User: How can a nanobody grip a site where leucines and methionines lie among acidic and hydroxyl-bearing side chains, spread over helices and loops? The target is a bacterial DUF5615 domain-containing protein.

Target sequence: MLTMTRFYSNENFPIDLVKQLRQLGYDVLTSYDAGQANQAIEDLKVLEFAHNNSRVVITLNREDFITLHKQGKEHSGIIICKEDRDYQGQADKIHEFISTDINSLKGRLIRIKKQNQKGCVSQVFIVKEY

Starting nanobody: EVQLQESGGGLVQAGGSLRLSCAASGSTSNIYLMGWYRQAPGKQREVVAVILKTGVSNYVDSVKGRFTISRDNAKNTVYLQMNSLKPEDTAVYYCNVQFYGGVGKEEWGKGTLVTVSS

Structure prediction before any mutation:
């Protein structure tokens, strides 16, 4: 049986994306659920809290979390999402990645972003690993 | 409501090759992901390889470069070509399918034994 990925979302993460991930069956803990909302918590402390709870950070905050990752801070995984109203499409792409990337996310940083698809008029979500 | 039938297991010398097959029958239209798992005696079941309908695939690190997963969508059949087999590959190999609709919606085959002798 595969170990199911568990998420921690930081303060400005869209509630509609949380709902889509929960509809797919993921355990998502929000900063509100953890009693840490509205406290201007530093990104390092977000990362430490998630790691101590064996949760993957899921966030819109690209540059600060890439910096922490490149500085070698220990973590249980980071997924950086794009600010985009296609919450279902982004959640579906996250689910696809988790389902097909069969190795642990520990220590890994993944970014979900939109890119033009060859031969298509519309953009699609893609995965980049750092 | 999906039935999985594995075949292709057996006894092979180290360095040899085997090809596993798993045919899915029944209500197959909702299959999202197909894969192979294995369980060695006294160990937990582990993922070996997975593949989407699009052909996008992934492998556990210990088999990369030696094993190839493929699928025939028209036949709803997944294959595992296992080359350069090692004694540590000895296990019961299980077919797994995962359905659309989220986490935990899956079916398992009964398994096929692969024994790799030194």
């Amino acid at each position: 049986m595969l170990t199911m990925t568990r998420f921690y979302s930081n303060e400005n993460f869209p509630i509609d994306l949380v709902k889509q991930l929960r509809q797919l069956g993921y355990d998502v803990l929000t900063s509100y659920d953890a009693g840490q909302a509205n406290q201007a918590i530093e990104d390092l402390k977000v990362l430490e809290f998630a790691h101590n709870n064996s949760r993957v950070v899921i966030t819109l905050n690209r540059e600060d979390f890439i910096t922490l990752h490149k500085q070698g801070k220990e973590h249980s995984g980071i997924i950086i999402c794009k600010e985009d109203r296609d919450y279902q499409g982004q959640a579906d792409k996250i689910h696809e990645f988790i389902s097909t990337d069969i190795n642990s996310l520990k220590g890994r940083l993944i970014r979900i972003k939109k890119q033009n698809q060859k031969g298509c008029v519309s953009q699609v979500f893609i995965v980049k690993e750092y | 409501e999906v039935q999985l039938q594995e075949s292709g297991g057996g006894l092979v010398q180290a360095g040899g090759s085997l090809r596993l097959s798993c045919a899915a029958s029944g209500s197959t239209s909702n299959i999202y992901l197909m894969g192979w798992y294995r369980q060695a005696p006294g160990k937990q079941r582990e993922v070996v390889a997975v593949i989407l309908k699009t052909g996008v695939s992934n492998y556990v690190d210990s088999v990369k470069g030696r094993f190839t997963i493929s699928r025939d969508n028209a036949k709803n059949t997944v294959y595992l070509q296992m080359n350069s087999l090692k004694p540590e590959d000895t296990a019961v190999y299980y077919c797994n399918v995962q359905f659309y609709g989220g986490v935990g919606k899956e079916e398992w085959g009964k398994g096929t034994l692969v024994t790799v002798s030194s």

Model: It has to cover nonpolar surface without stranding polar groups away from water. All structures and binding effects here are computed, not measured. Numbering runs sequentially along each chain, with no antibody scheme. Each trial modifies the template, meaning the best design so far.

User: The nanobody's Val103, in CDR3, rests against the target's Met4, Gly25 and Tyr26 and forms a backbone-to-backbone hydrogen bond with Leu24. What does Val103 to Arg do?

Model: It brings a large predicted loss, with no reliable binding pose. A charged side chain probably suits this mostly nonpolar patch poorly.

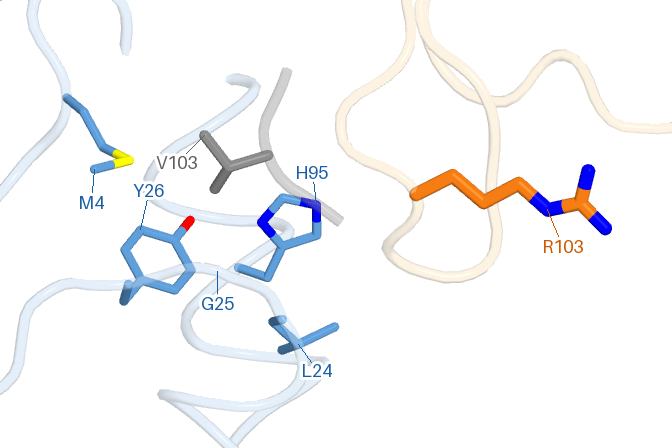
Val103 to Arg, overlaid on the template's pose near target Met4, Leu24 and Tyr26, with the old side chain gray, the new orange and target residues blue. The close-ups each come from a single predicted structure, whose polar contacts are dashed; some don't hold up in repeat predictions, and the text doesn't count them.

User: What about Tyr32 to Thr with Asn58 to Lys? In CDR1, Tyr32 touches the target's His95; in CDR2, Asn58 hydrogen-bonds to the backbone of target Thr100.

Model: The modelled interaction gets much weaker, and the pose becomes uncertain. Losing either the aromatic ring or the amide could be responsible.

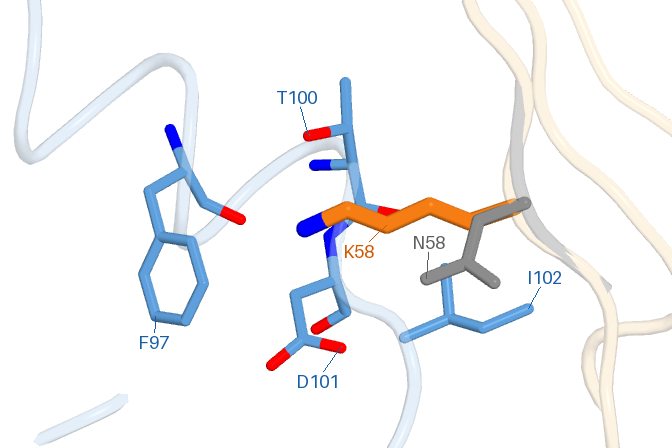
Asn58 to Lys, overlaid on the template's pose near target Thr100 and Ile102.

User: And Gln98 to Ala with Val103 to Trp? Both are in CDR3, where Gln98 only grazes the target's Leu2 and Ser99.

Model: The pair is predicted to destabilize the complex severely, leaving no dependable pose. Tryptophan may not fit valine's space, but the alanine could also contribute.

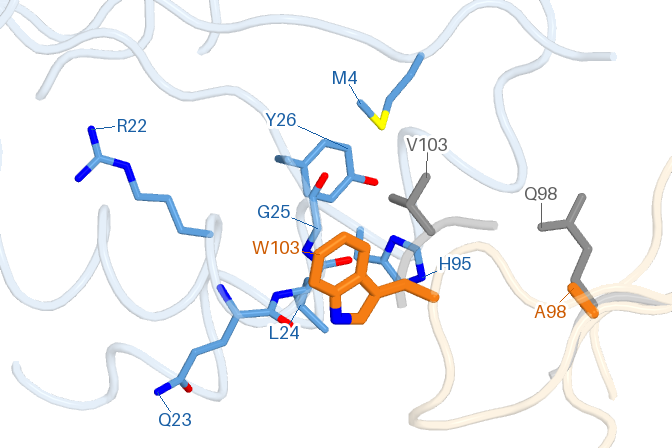
Val103 to Trp and Gln98 to Ala, overlaid on the template's pose near target Met4, Leu24 and Tyr26.

User: Val50, in CDR2, lies against the target's Thr100 and Ile102. What happens with Val50 to His?

Model: The predicted loss is large, and the nanobody cannot be placed with confidence. The broader, polar ring may be hard to bury there.

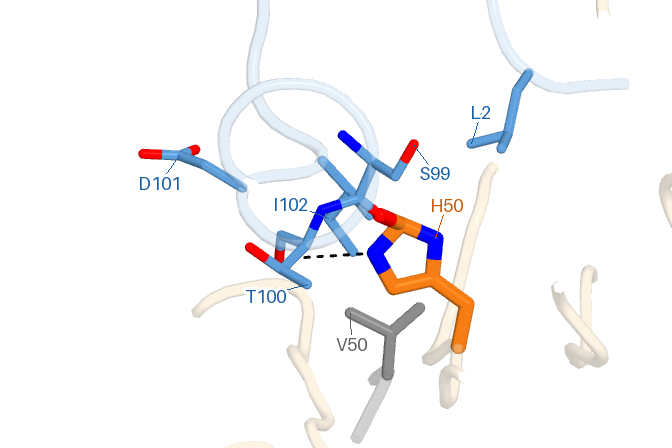
Val50 to His beside target Ser99, Thr100 and Ile102.

User: And Val50 to Pro, against the same two residues?

Model: The modelled interaction is essentially unchanged, so the template keeps valine. Proline retains both contacts, suggesting that a compact nonpolar side chain suffices.

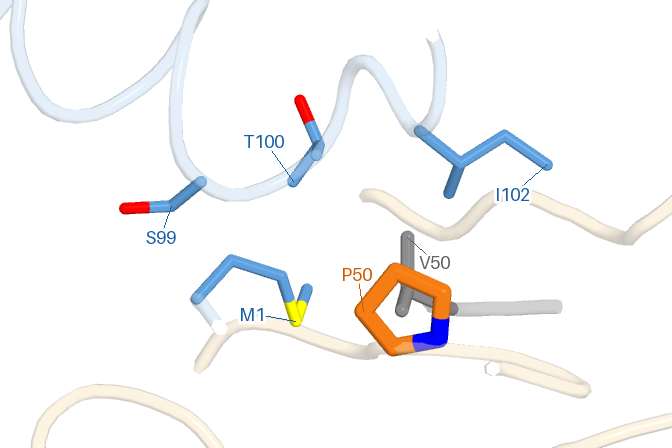
Val50 to Pro beside target Thr100 and Ile102.

User: What about Val103 to Pro, where the backbone bonds to target Leu24?

Model: The complex is predicted to be far less stable, with no trustworthy pose. Proline lacks a backbone NH and constrains the loop, either of which could disrupt that pairing.

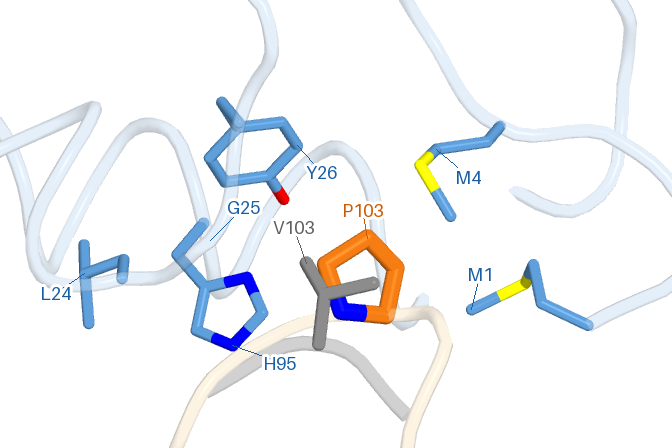
Val103 to Pro beside target Met4, Leu24 and Tyr26.

User: Leu52, in CDR2, contacts the target's Glu96 and Thr100. How does Leu52 to Asn fare?

Model: The modelled interaction gets weaker, and the pose is in doubt. The amide may find no suitable partner to offset leucine's lost packing, though there are no reliable contacts to confirm this.

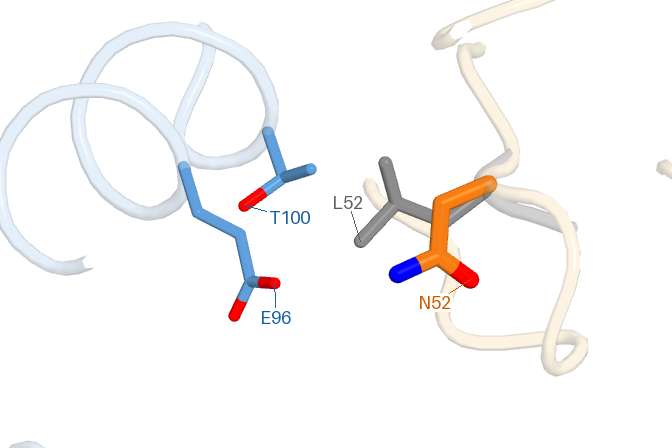
Leu52 to Asn, overlaid on the template's pose near target Glu96 and Thr100.

User: Leu33, in CDR1, presses on the target's Ser99. What does Leu33 to Val do?

Model: It gives a predicted gain and joins the template. Valine itself hardly reaches Ser99, but the nanobody's Leu52, Asn58 and Tyr100 gain contacts with the target's Ser99, Ile102 and Leu24, respectively. The shorter side chain may let its neighbours settle closer.

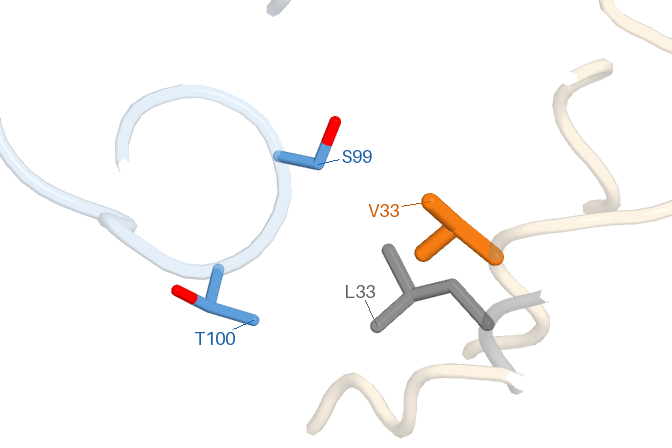
Leu33 to Val beside target Ser99 and Thr100.

User: Gly101, in CDR3, just brushes the target's Gln23 and Leu24. What about Gly101 to Phe?

Model: This is predicted to stabilize the complex and is carried forward. The ring lies on Leu24, and the nanobody's Gly102 gains a backbone-to-backbone hydrogen bond with that same residue. Covering the leucine probably helps seat the loop.

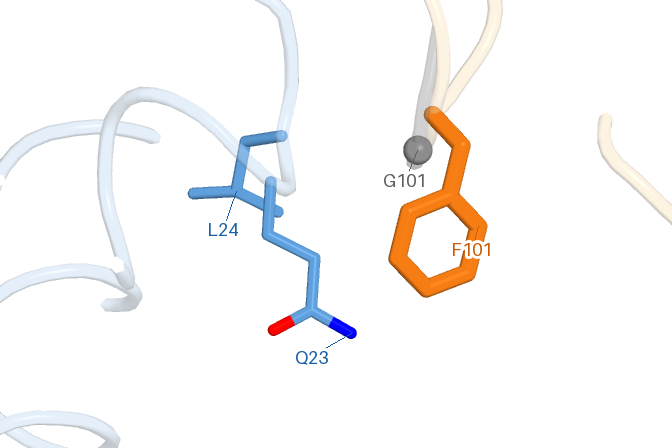
Gly101 to Phe beside target Gln23 and Leu24.

User: Further along CDR3, Gly104 skims the target's Met4, and Glu106 its Met1. What comes of Gly104 to Val with Glu106 to Tyr?

Model: The modelled interaction weakens sharply, and no convincing pose emerges. The loop may need glycine's flexibility, but the two effects cannot be separated.

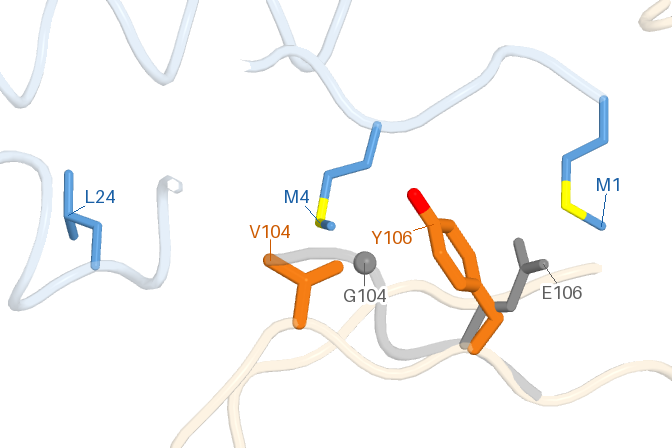
Gly104 to Val and Glu106 to Tyr, overlaid on the template's pose near target Met1 and Met4.

User: And Tyr32 to Trp with Leu52 to Val? Tyr32 now touches the target's His95 and Ser99, and Leu52 its Glu96, Ser99 and Thr100.

Model: Together they yield a predicted gain, and both enter the template. Trp32 hydrogen-bonds to His95 and Ser99 and lies against His95 and Glu96, while Val52 still meets Glu96 and Thr100. The nanobody's Thr54 gains a hydrogen bond to Glu96, and its Val33 and Tyr37 now contact target Ser99 and Met1, respectively. A broad ring with a polar NH plausibly suits this helix, though neither substitution can be credited alone.

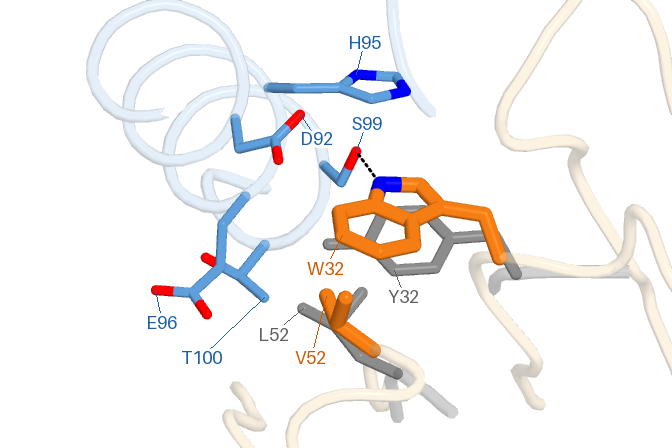
Tyr32 to Trp and Leu52 to Val beside target His95, Glu96, Ser99 and Thr100.

User: What about Val33 to Gly with Tyr100 to Ser? Val33 touches the target's Ser99. Tyr100, in CDR3, lies against the target's Leu24, Asp92 and His95, hydrogen-bonding to Asp92 and, through backbone, to His95.

Model: A large predicted loss follows. Gly33 makes no lasting contact, and Ser100 scarcely reaches Leu24. The nanobody's Phe101 and Gly102 also lose their hold on Leu24, and Val52 leaves Glu96, although Trp32 gains packing on Ser99. The tyrosine may brace CDR3, but the glycine could share responsibility.

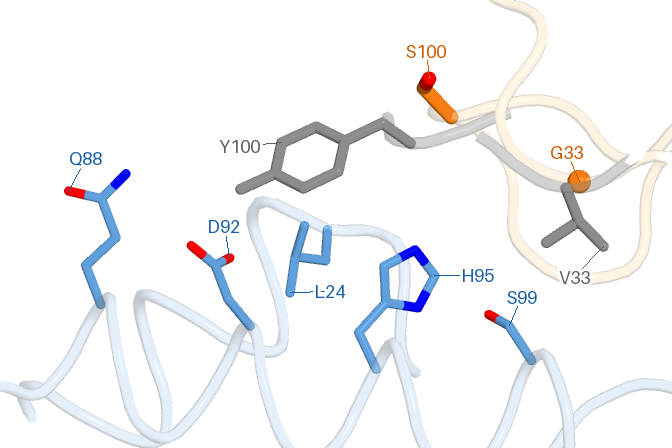
Tyr100 to Ser and Val33 to Gly beside target Leu24, Asp92, His95 and Ser99.

User: And Val103 to Phe with Glu106 to Phe? Val103 now touches the target's Met4, Leu24, Gly25 and Tyr26, while Glu106 still skims Met1.

Model: There is no clear predicted gain or loss, so the template stands. Phe103 keeps the backbone bond to Leu24 and extends to the target's Thr5, His95 and Ile98, while Phe106 meets Leu2. However, the nanobody's Trp32 loses its hydrogen bond to His95, which may offset the added packing.

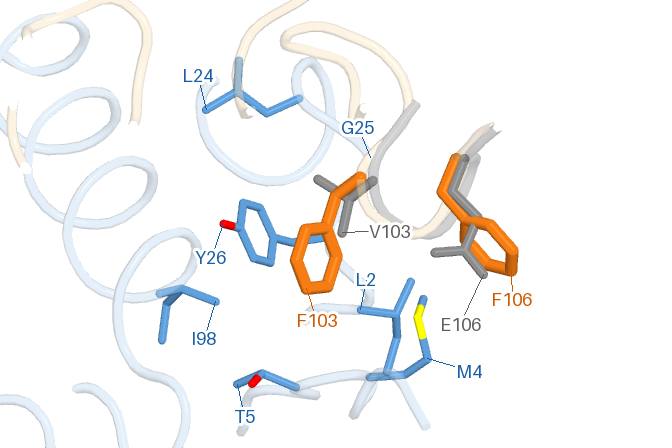
Val103 to Phe and Glu106 to Phe beside target Leu2, Met4, Tyr26 and Ile98.

User: Val52 sits against the target's Glu96 and Thr100. What does Val52 to Ser do?

Model: The modelled interaction holds about level, and valine stays. Serine hydrogen-bonds to Glu96 but gives up Thr100, and nearby contacts shift in both directions. Polar bonding seems to compensate for lost packing, so polarity alone cannot explain the asparagine result.

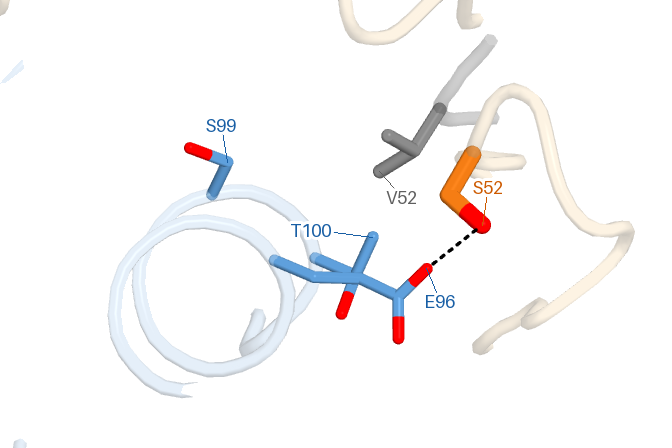
Val52 to Ser beside target Glu96 and Thr100.

User: What about Tyr100 to Phe, removing the hydroxyl from the ring that contacts target Leu24, Asp92 and His95?

Model: That is predicted to destabilize the complex. Phenylalanine keeps Leu24 and His95 but loses Asp92, and the nanobody's Tyr37 slips off target Met1. The hydroxyl's bond to the aspartate probably matters.

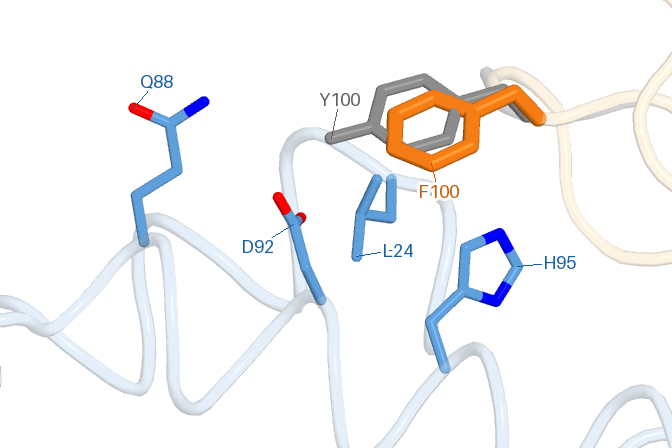
Tyr100 to Phe beside target Leu24, Asp92 and His95.

User: Val56, in CDR2, touches the target's Glu96 and Thr100. What about Val56 to Arg?

Model: Predicted stability barely moves, and the template is kept. Arginine preserves both contacts and adds a hydrogen bond to Thr100. The contacts do not explain why this brings no benefit.

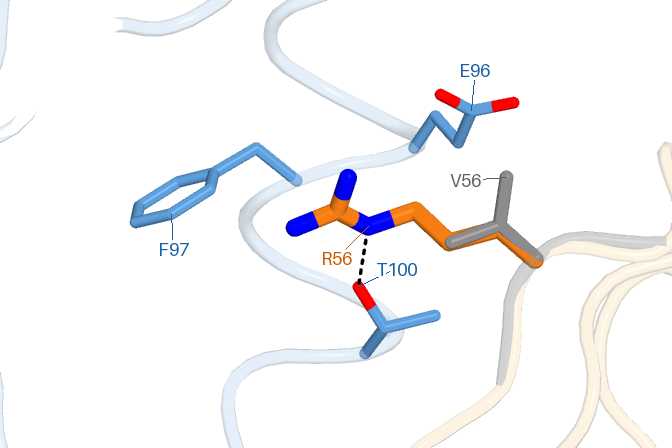
Val56 to Arg beside target Glu96 and Thr100.

User: Which design is best overall?

Model: The one combining Tyr32 to Trp, Leu33 to Val, Leu52 to Val and Gly101 to Phe. Its modelled interaction is much stronger than the starting design's, and its interface is confidently predicted.

Final nanobody: EVQLQESGGGLVQAGGSLRLSCAASGSTSNIWVMGWYRQAPGKQREVVAVIVKTGVSNYVDSVKGRFTISRDNAKNTVYLQMNSLKPEDTAVYYCNVQFYFGVGKEEWGKGTLVTVSS

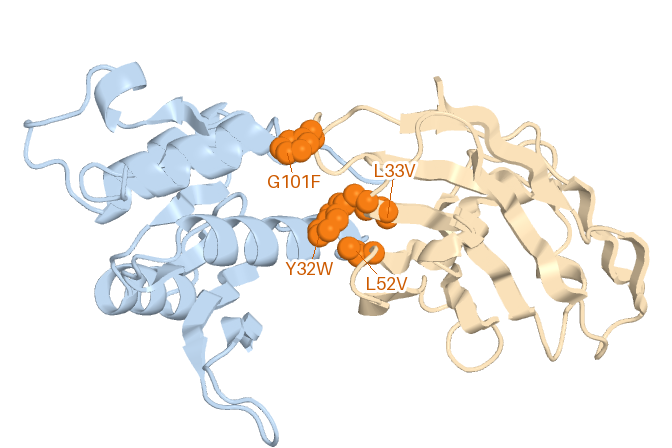
The final complex, with the target pale blue, the nanobody pale orange and side chains that differ from the start as orange spheres.

User: So what does this target want from a binder?

Model: The predictions favor a grip on two neighbouring regions. Around the target's Leu24, they favor a CDR3 with Phe101 covering the leucine, Gly102 and Val103 pairing with its backbone, and Tyr100 reaching across to bond with Asp92.

Along the target's His95 to Ile102, they favor Trp32 together with a small residue at 52, either valine or serine. Valine is preferred to leucine at 33, position 50 suits a compact nonpolar side chain, and Thr54 and Asn58 supply hydrogen bonds.

They argue against arginine or proline at nanobody position 103, histidine at 50, asparagine at 52 and removing Tyr100's hydroxyl. The large predicted losses from paired substitutions also advise caution with shrinking residue 32, reducing 33 to glycine, or replacing Asn58 or Gly104, though none of these was isolated.